Interviewer: The binder, an antibody Fv, covers a largely helical surface of its target, a cation transporter from the Bacteroidota/Chlorobiota group, or possibly one domain of it.

The target sequence is MTEILSISGMSCQGCVASVQKAISRLPVEKAEVEIGKAMVEFDESKVTHHQLVEVIEDAGFEVAATW

The starting antibody is VH: EVQLQQFGAELVKPGASVKISCKASGYTSTKHFMDWVKQSHGKSLEWIGDIIPRSGNAVYNQKFKGKATLTVDKSSSTAYMELRSLTSEDTAIYYCARDSDGDDMHWGQGTSVTVSS VL: DIVMTQSPSSLSVSAGEKVTMSCKSSQSLLSELSKINFLAWYQQKPGQPPKLLISGASNRASGVPDRFTGSGSGTDFTLTISSVQAEDLAVYYCQNILGPPFTFGAGTKLELK

Predicted structure:
């Protein structure tokens, strides 16, 4: 499946690399990051939404909960 | 400015373990990774793994799973790497490096680990 | 693992000359959404730790002289020193920042005649 995450705390291009690095800690199929958002492709049996939020927030960013 | 302090040299016997430290000072941000890198004499650099000091979450290069363990003590701003079951192939300089926002990278001076029989 | 291949393994040049060195990755390091290339260049002088020169394939780190230029995209990257100086004697490494693992090239050693 593909999920789009809204991410706050990203003020620069270096933050894109940091969010990418955080997501890469999980066995996702693909991740594309830009300022303010990430698009992540993953197998729901291997990676959960909670895990995605957790690794991004561990790295010091915040995932917006609203749709 | 961030400074990473690593201590000198470790001489160890095969089969033993060693735990090396990397103390951060000049801290200005909680958003960073601490990377660990191996450099064998006359050879290139190998990424061992990294740790998020904020959470203690660590990931490893598959080559170093079972060899290296990364930890952090937030109260002392010190990261640690333990190398176990040492062999002559573990003889190298080991660097810590702070990776902040992908654009800011500071390296410690390295700890020389020598494994001699 | 993404394999990083650097060439040449060494260069010997006179001060003031232009040098160009290559780094090739076995997979693209370009993010199509952000247009960022996840590649870094490092300089390692004798007896010192590596020092970041270039991030994002082309962005000079703070304090790096403008004679250092990174270029390229995707799988083919170049570091250029427009006028080599004595203090540039070092080994230069590229690193895949897309990872994991975040692999390094074998390095290009720059020597002055």
């Amino acid at each position: 499946m593909t999920e789009i995450l809204s991410i706050s705390g990203m003020s620069c291009q270096g933050c894109v690399a940091s969010v990418q690095k955080a997501i890469s800690r999980l066995p996702v199929e693909k991740a594309e990051v830009e300022i303010g958002k990430a698009m992540v492709e993953f197998d729901e049996s291997k990676v959960t939404h909670h895990q995605l939020v957790e690794v991004i927030e561990d790295a010091g960013f915040e995932v917006a909960a609203t749709w | 400015e961030v400074q990473l302090q690593q201590f000198g040299a470790e001489l160890v016997k095969p089969g033993a373990s060693v735990k090396i430290s990397c103390k951060a000072s000049g801290y200005t941000s909680t958003k960073h990774f601490m990377d660990w890198v191996k450099q064998s004499h006359g050879k290139s650099l190998e990424w061992i793994g990294d740790i998020i000091p904020r959470s203690g979450n660590a990931v490893y290069n598959q080559k170093f799973k079972g060899k290296a363990t990364l930890t952090v003590d937030k109260s002392s701003s010190t990261a640690y790497m333990e190398l176990r079951s040492l062999t002559s192939e573990d003889t190298a300089i080991y660097y810590c490096a702070r990776d902040s926002d992908g654009d800011d990278m500071h390296w410690g001076q390295g700890t020389s680990v020598t494994v001699s029989s | 693992d993404i394999v990083m291949t650097q060439s040449p393994s060494s260069l010997s040049v006179s001060a003031g000359e232009k040098v160009t060195m290559s780094c090739k990755s076995s997979q693209s390091l370009l993010s199509e959404l952000s247009k960022i290339n996840f590649l870094a260049w490092y300089q390692q002088k004798p007896g010192q730790p590596p020092k970041l020169l270039i991030s994002g394939a082309s962005n000079r780190a703070s304090g790096v002289p403008d004679r250092f230029t990174g270029s390229g995209s995707g799988t083919d990257f170049t570091l250029t020193i427009s006028s080599v100086q004595a203090e540039d004697l070092a080994v230069y490494y590229c690193q895949n920042i897309l990872g994991p693992p975040f692999t390094f090239g074998a390095g290009t050693k720059l020597e002055l005649k």

What does that surface offer?

Designer: With each chain numbered sequentially, one target helix presents Gln13 through Arg25, including the positively charged Lys21. A strand carrying Glu32 and Glu34 lies on one side, and Asp58, Gly60 and Phe61 lie on the other. However believable they sound, all the structures and binding effects here are computed, not measured.

Interviewer: What does the first round, light-chain I36L in CDR-L1, do?

Designer: Predicted affinity is about the same. Isoleucine rests against target Gln13 and Val16, while leucine keeps only Val16. A backbone hydrogen bond between heavy-chain Asp50 and target Arg25 also goes, apparently at little cost. The starting design stays.

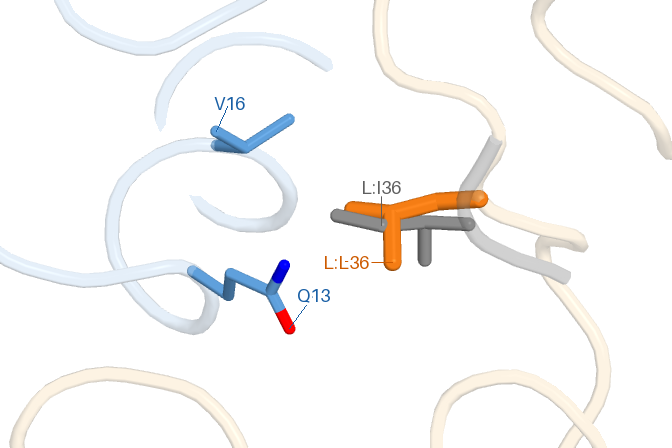
Light-chain I36L is shown with target Gln13 and Val16, with the old side chain gray, the new one orange and target residues blue. Here and below, any dashes link polar atoms that lie close in one sampled model; the discussion ignores those that don't recur across predictions.

Interviewer: And light-chain L98N, in CDR-L3?

Designer: It is predicted to impair binding, so leucine stays. Leucine lies against target Gln20, which the more polar asparagine only grazes, and that lost packing may be the cost. Elsewhere, light-chain Glu32 gains a salt bridge to target Lys30 but nears the like charge of target Glu32.

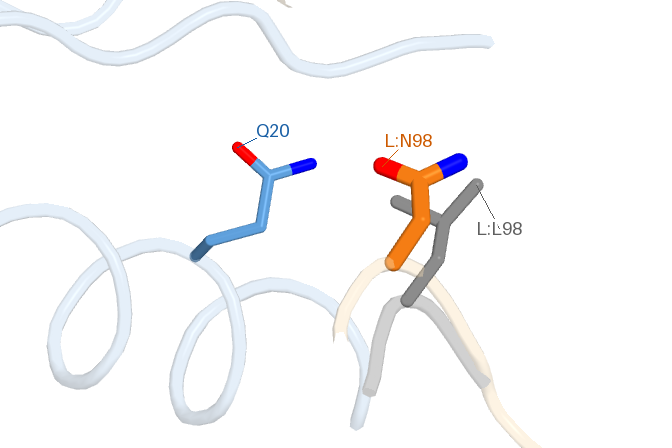
Light-chain L98N appears beside target Gln20.

Interviewer: What about heavy-chain F33L, in CDR-H1?

Designer: That variant is expected to be a much weaker binder and is dropped. The phenylalanine ring spans target Ser18, Lys21, Ala22 and Arg25, whereas leucine reaches only Ser18 and Lys21. Heavy-chain Asp50 also loses its salt bridge to target Lys21, and light-chain contacts shift around target Ala17 and Gln20. The broad ring probably helps seat the helix.

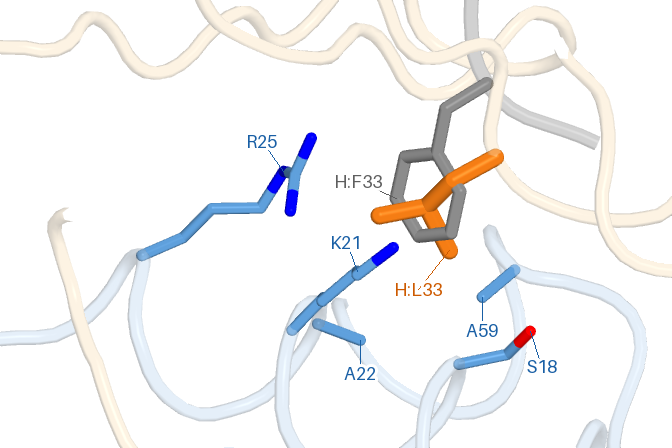
Heavy-chain F33L is drawn with target Ser18, Lys21, Ala22, Arg25 and Ala59.

Interviewer: How does heavy-chain S55E, in CDR-H2, fare?

Designer: Predicted affinity is far lower, so serine stays. Serine hydrogen-bonds to target Asp58. Glutamate gives up that bond and sets one negative charge beside another, which likely causes repulsion. Hydrogen bonds from heavy-chain Asp50 and Asn57 to target Arg25 are lost too.

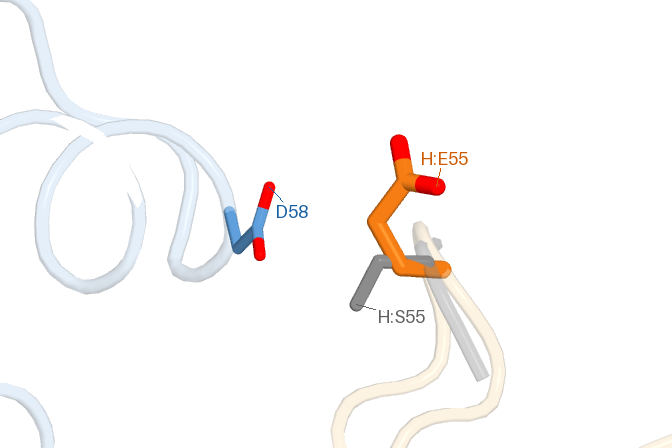
Heavy-chain S55E is shown next to target Asp58.

Interviewer: What happens with heavy-chain F33N?

Designer: The swap is predicted to impair binding severely and is set aside. No reliable bound arrangement emerges, so I cannot describe new contacts. A small polar amide presumably cannot replace the ring's packing along the target helix.

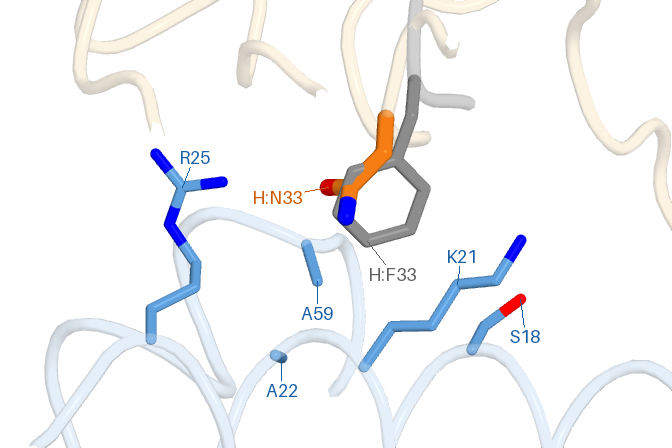
Heavy-chain F33N appears with target Ser18, Lys21, Ala22, Arg25 and Ala59.

Interviewer: And light-chain S34A, in CDR-L1?

Designer: Predicted affinity is essentially unchanged. Serine and alanine both sit against target Glu34, suggesting that the hydroxyl adds little. Heavy-chain Lys31 picks up some packing against target Gly9, but the swap is not kept.

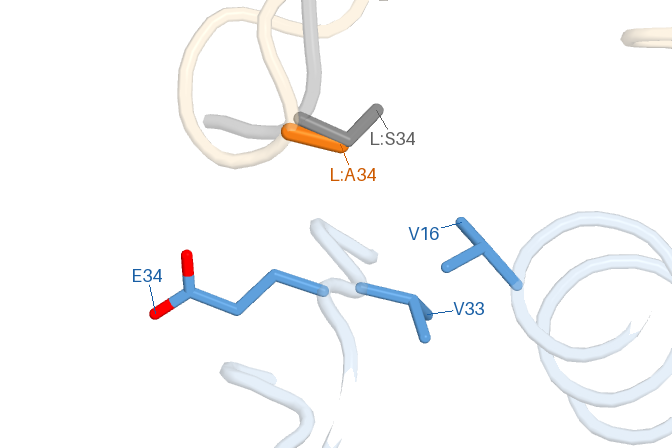
Light-chain S34A is drawn with target Val16, Val33 and Glu34.

Interviewer: What does heavy-chain F33E give?

Designer: It is expected to be a far weaker binder, and the starting design remains the best so far. Glutamate might seem a partner for target Lys21 and Arg25, but the predicted placement is too uncertain to show contacts. Heavy-chain aspartates already pair with those charges, so I infer that another acid offers little in exchange for the ring.

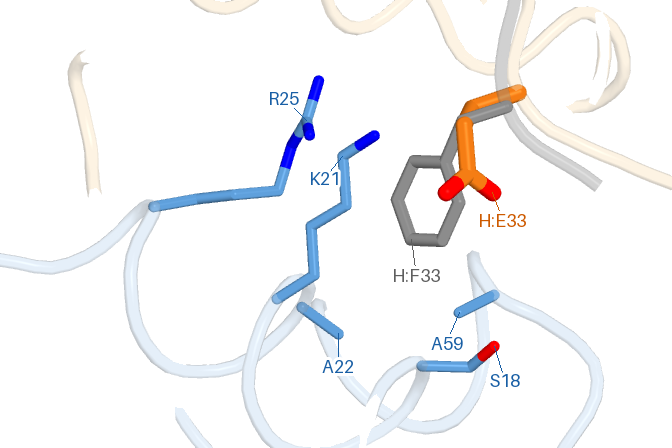
Heavy-chain F33E is laid onto the earlier design's pose, with target Ser18, Lys21, Ala22, Arg25 and Ala59.

Interviewer: What about light-chain F102Y, in CDR-L3?

Designer: It is predicted to improve binding, and this becomes the best design so far. Both rings press against target Lys21, so the contacts do not explain the gain. Tyrosine's hydroxyl may suit the charged surroundings, though no new hydrogen bond to the target appears.

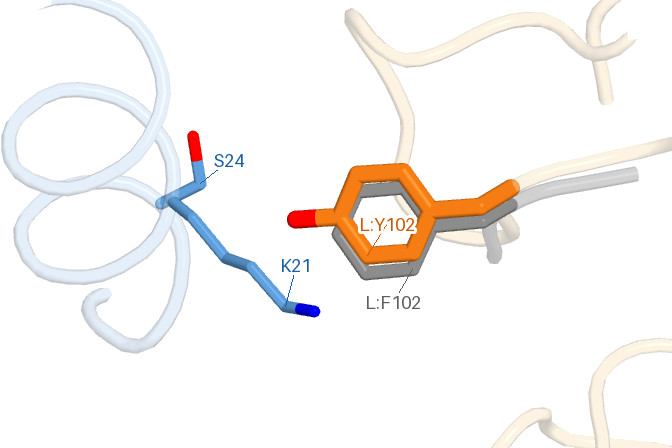
Light-chain F102Y is shown with target Lys21 and Ser24.

Interviewer: With that carried forward, what does heavy-chain D101K do in CDR-H3?

Designer: Predicted affinity is higher, and the swap joins the best design so far. Aspartate only brushes target Cys12. Lysine forms a backbone-to-backbone hydrogen bond with target Cys15, hydrogen-bonds to the backbone of Gly60, and lies along Gly60 and Phe61. Its long hydrocarbon stem and amine tip plausibly suit a loop offering both packing surface and backbone oxygens.

There are trades elsewhere. Heavy-chain Lys31, Arg54 and Ser55 lose their hydrogen bonds to target Gly9, Glu57 and Asp58, respectively, while that Lys31 gains packing against Asp58.

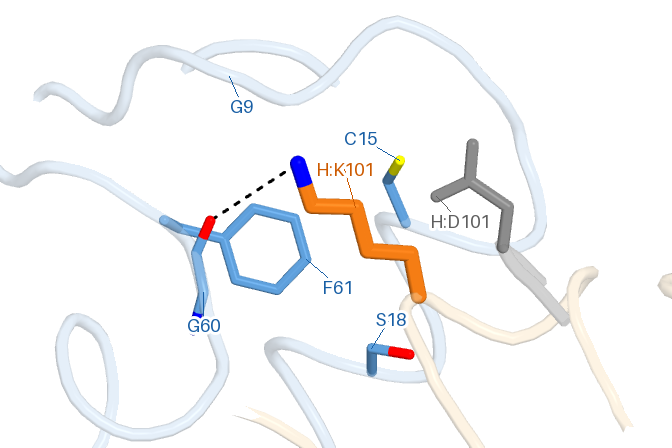
Heavy-chain D101K appears with target Gly9, Cys15, Ser18, Gly60 and Phe61.

Interviewer: How does heavy-chain F33K compare with that design?

Designer: Predicted affinity is much lower, so phenylalanine stays. The ring now touches target Ala59 as well as its earlier partners, while the lysine variant has no trustworthy placement. Losing the ring probably matters most, and a positive charge near target Lys21 and Arg25 could add to the cost.

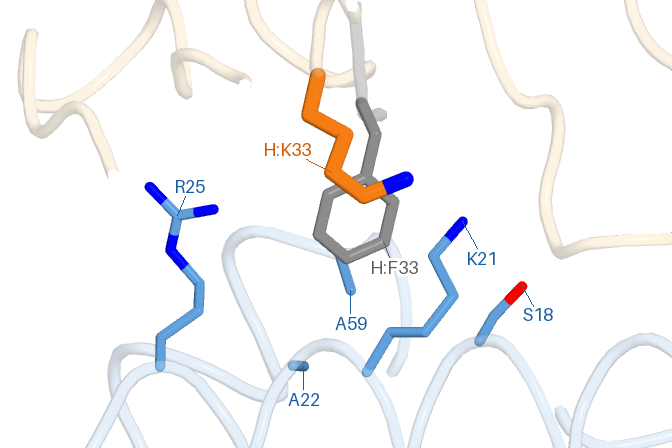
Heavy-chain F33K is drawn with target Ser18, Lys21, Ala22, Arg25 and Ala59.

Interviewer: And heavy-chain F33I?

Designer: This too is expected to be a much weaker binder and is discarded. Isoleucine retains target Ser18, Lys21 and Ala59 but misses Ala22 and Arg25, as leucine does. The salt bridge from heavy-chain Asp50 to target Lys21 goes, along with the hydrogen bond from heavy-chain Gly102 to target Ser18. New contacts, including a backbone hydrogen bond between heavy-chain His32 and target Asp58, do not compensate. Being hydrophobic seems insufficient here without the ring's size and flat shape.

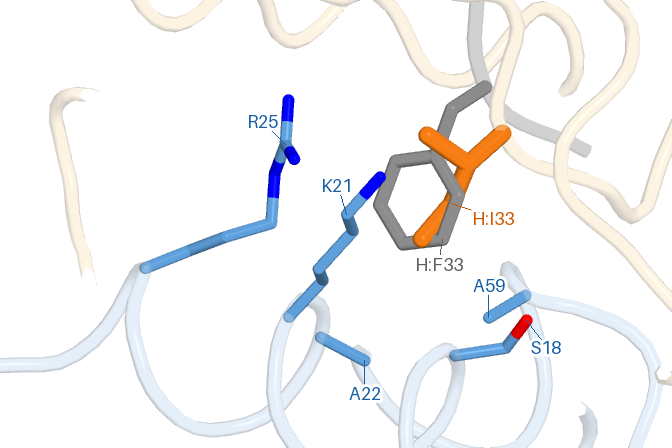
Heavy-chain F33I is shown with target Ser18, Lys21, Ala22, Arg25 and Ala59.

Interviewer: What comes of heavy-chain K31N, in CDR-H1?

Designer: It is predicted to impair binding, so lysine stays. Lysine leans on target Asp58 and Gly60, while asparagine makes no lasting contact, probably because it is too short. Heavy-chain Arg54 regains its hydrogen bond to the backbone of target Glu57, and heavy-chain Ser55 meets target Asp58, without making up the loss.

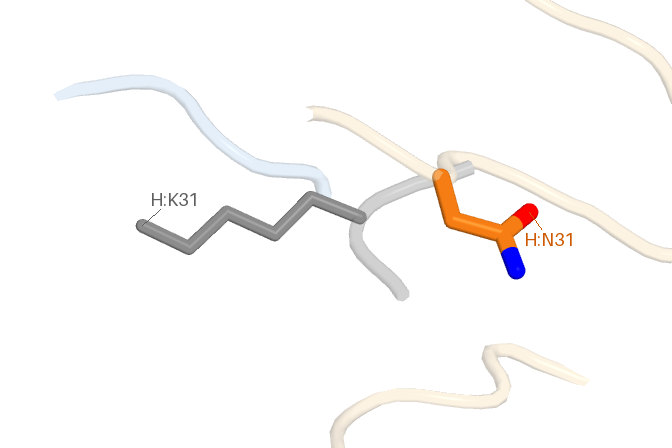
Heavy-chain K31N is shown with the old binder laid onto the new pose and no target residue close enough to draw.

Interviewer: And light-chain F38Y, in CDR-L1?

Designer: It is expected to bind about equally well and is not adopted. Either ring covers target Val16, Ala17 and Gln20, and the added hydroxyl finds no new target partner. The shared aromatic surface seems to do the work.

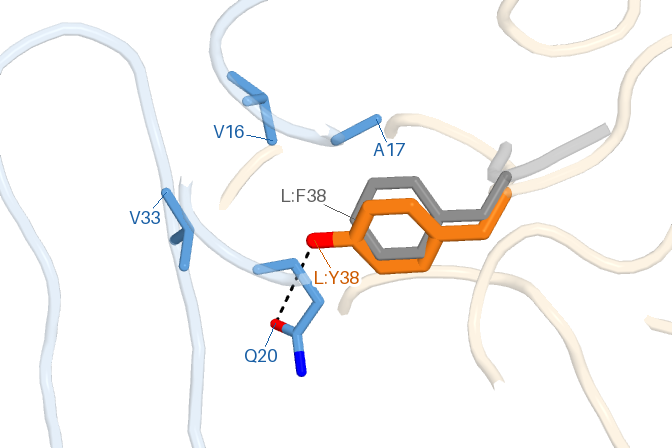
Light-chain F38Y appears with target Val16, Ala17, Gln20 and Val33.

Interviewer: What does light-chain I36L do when repeated on the best design so far?

Designer: Again, predicted affinity hardly moves. This time leucine contacts both target Gln13 and Val16, just as isoleucine does. The patch appears to accept either branched hydrophobic shape, and isoleucine stays.

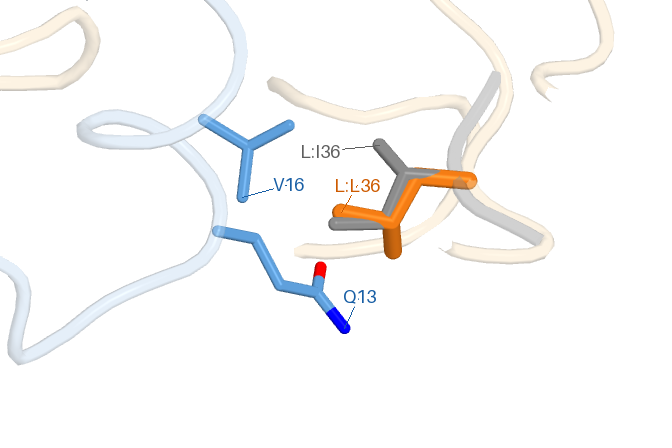
Light-chain I36L is drawn beside target Gln13 and Val16.

Interviewer: What about heavy-chain A58E, in CDR-H2?

Designer: It is predicted to leave binding about the same, so alanine stays. Both side chains only skim target Arg25. Glutamate forms no salt bridge with it, which suggests that a nearby opposite charge needs suitable geometry to help.

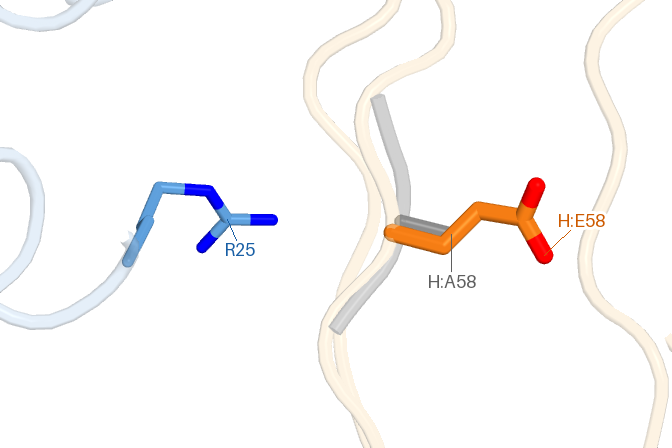
Heavy-chain A58E is shown near target Arg25.

Interviewer: Which design is best overall?

Designer: The one carrying light-chain F102Y and heavy-chain D101K. It is expected to be a much stronger binder than the start, and its interface is predicted with confidence.

Its sequence is VH: EVQLQQFGAELVKPGASVKISCKASGYTSTKHFMDWVKQSHGKSLEWIGDIIPRSGNAVYNQKFKGKATLTVDKSSSTAYMELRSLTSEDTAIYYCARDSKGDDMHWGQGTSVTVSS VL: DIVMTQSPSSLSVSAGEKVTMSCKSSQSLLSELSKINFLAWYQQKPGQPPKLLISGASNRASGVPDRFTGSGSGTDFTLTISSVQAEDLAVYYCQNILGPPYTFGAGTKLELK

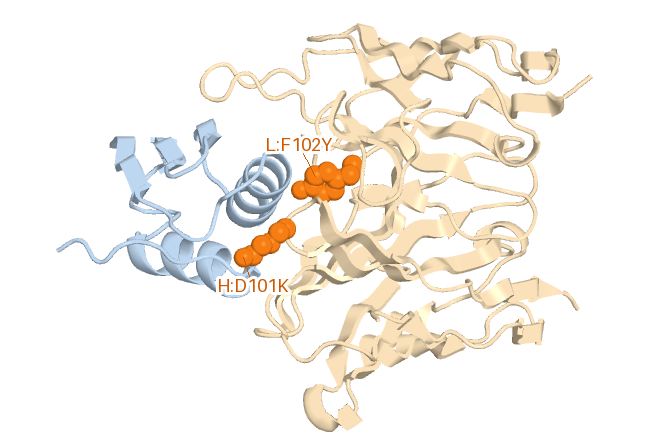
The whole final complex shows the target in pale blue, the binder in pale orange and the side chains that differ from the start as orange spheres.

Interviewer: So what does this target want from a binder?

Designer: The predictions favor aromatic packing surrounded by acids at target Lys21 and Arg25. Heavy-chain Phe33 spans that helix, and light-chain position 102 does better with tyrosine than phenylalanine. Heavy-chain Asp35, Asp50 and Asp99 supply the salt bridges, though no swap tests them directly. Around target Gly60, the long lysines at heavy-chain positions 31 and 101 are favored over the shorter residues compared with them.

The light-chain CDR-L1 positions tried are more forgiving, accepting serine or alanine at 34, isoleucine or leucine at 36, and phenylalanine or tyrosine at 38. The predictions argue against aliphatic, polar or charged replacements for the ring of heavy-chain Phe33, an acid at heavy-chain position 55 beside target Asp58, and asparagine in place of heavy-chain Lys31 or light-chain Leu98.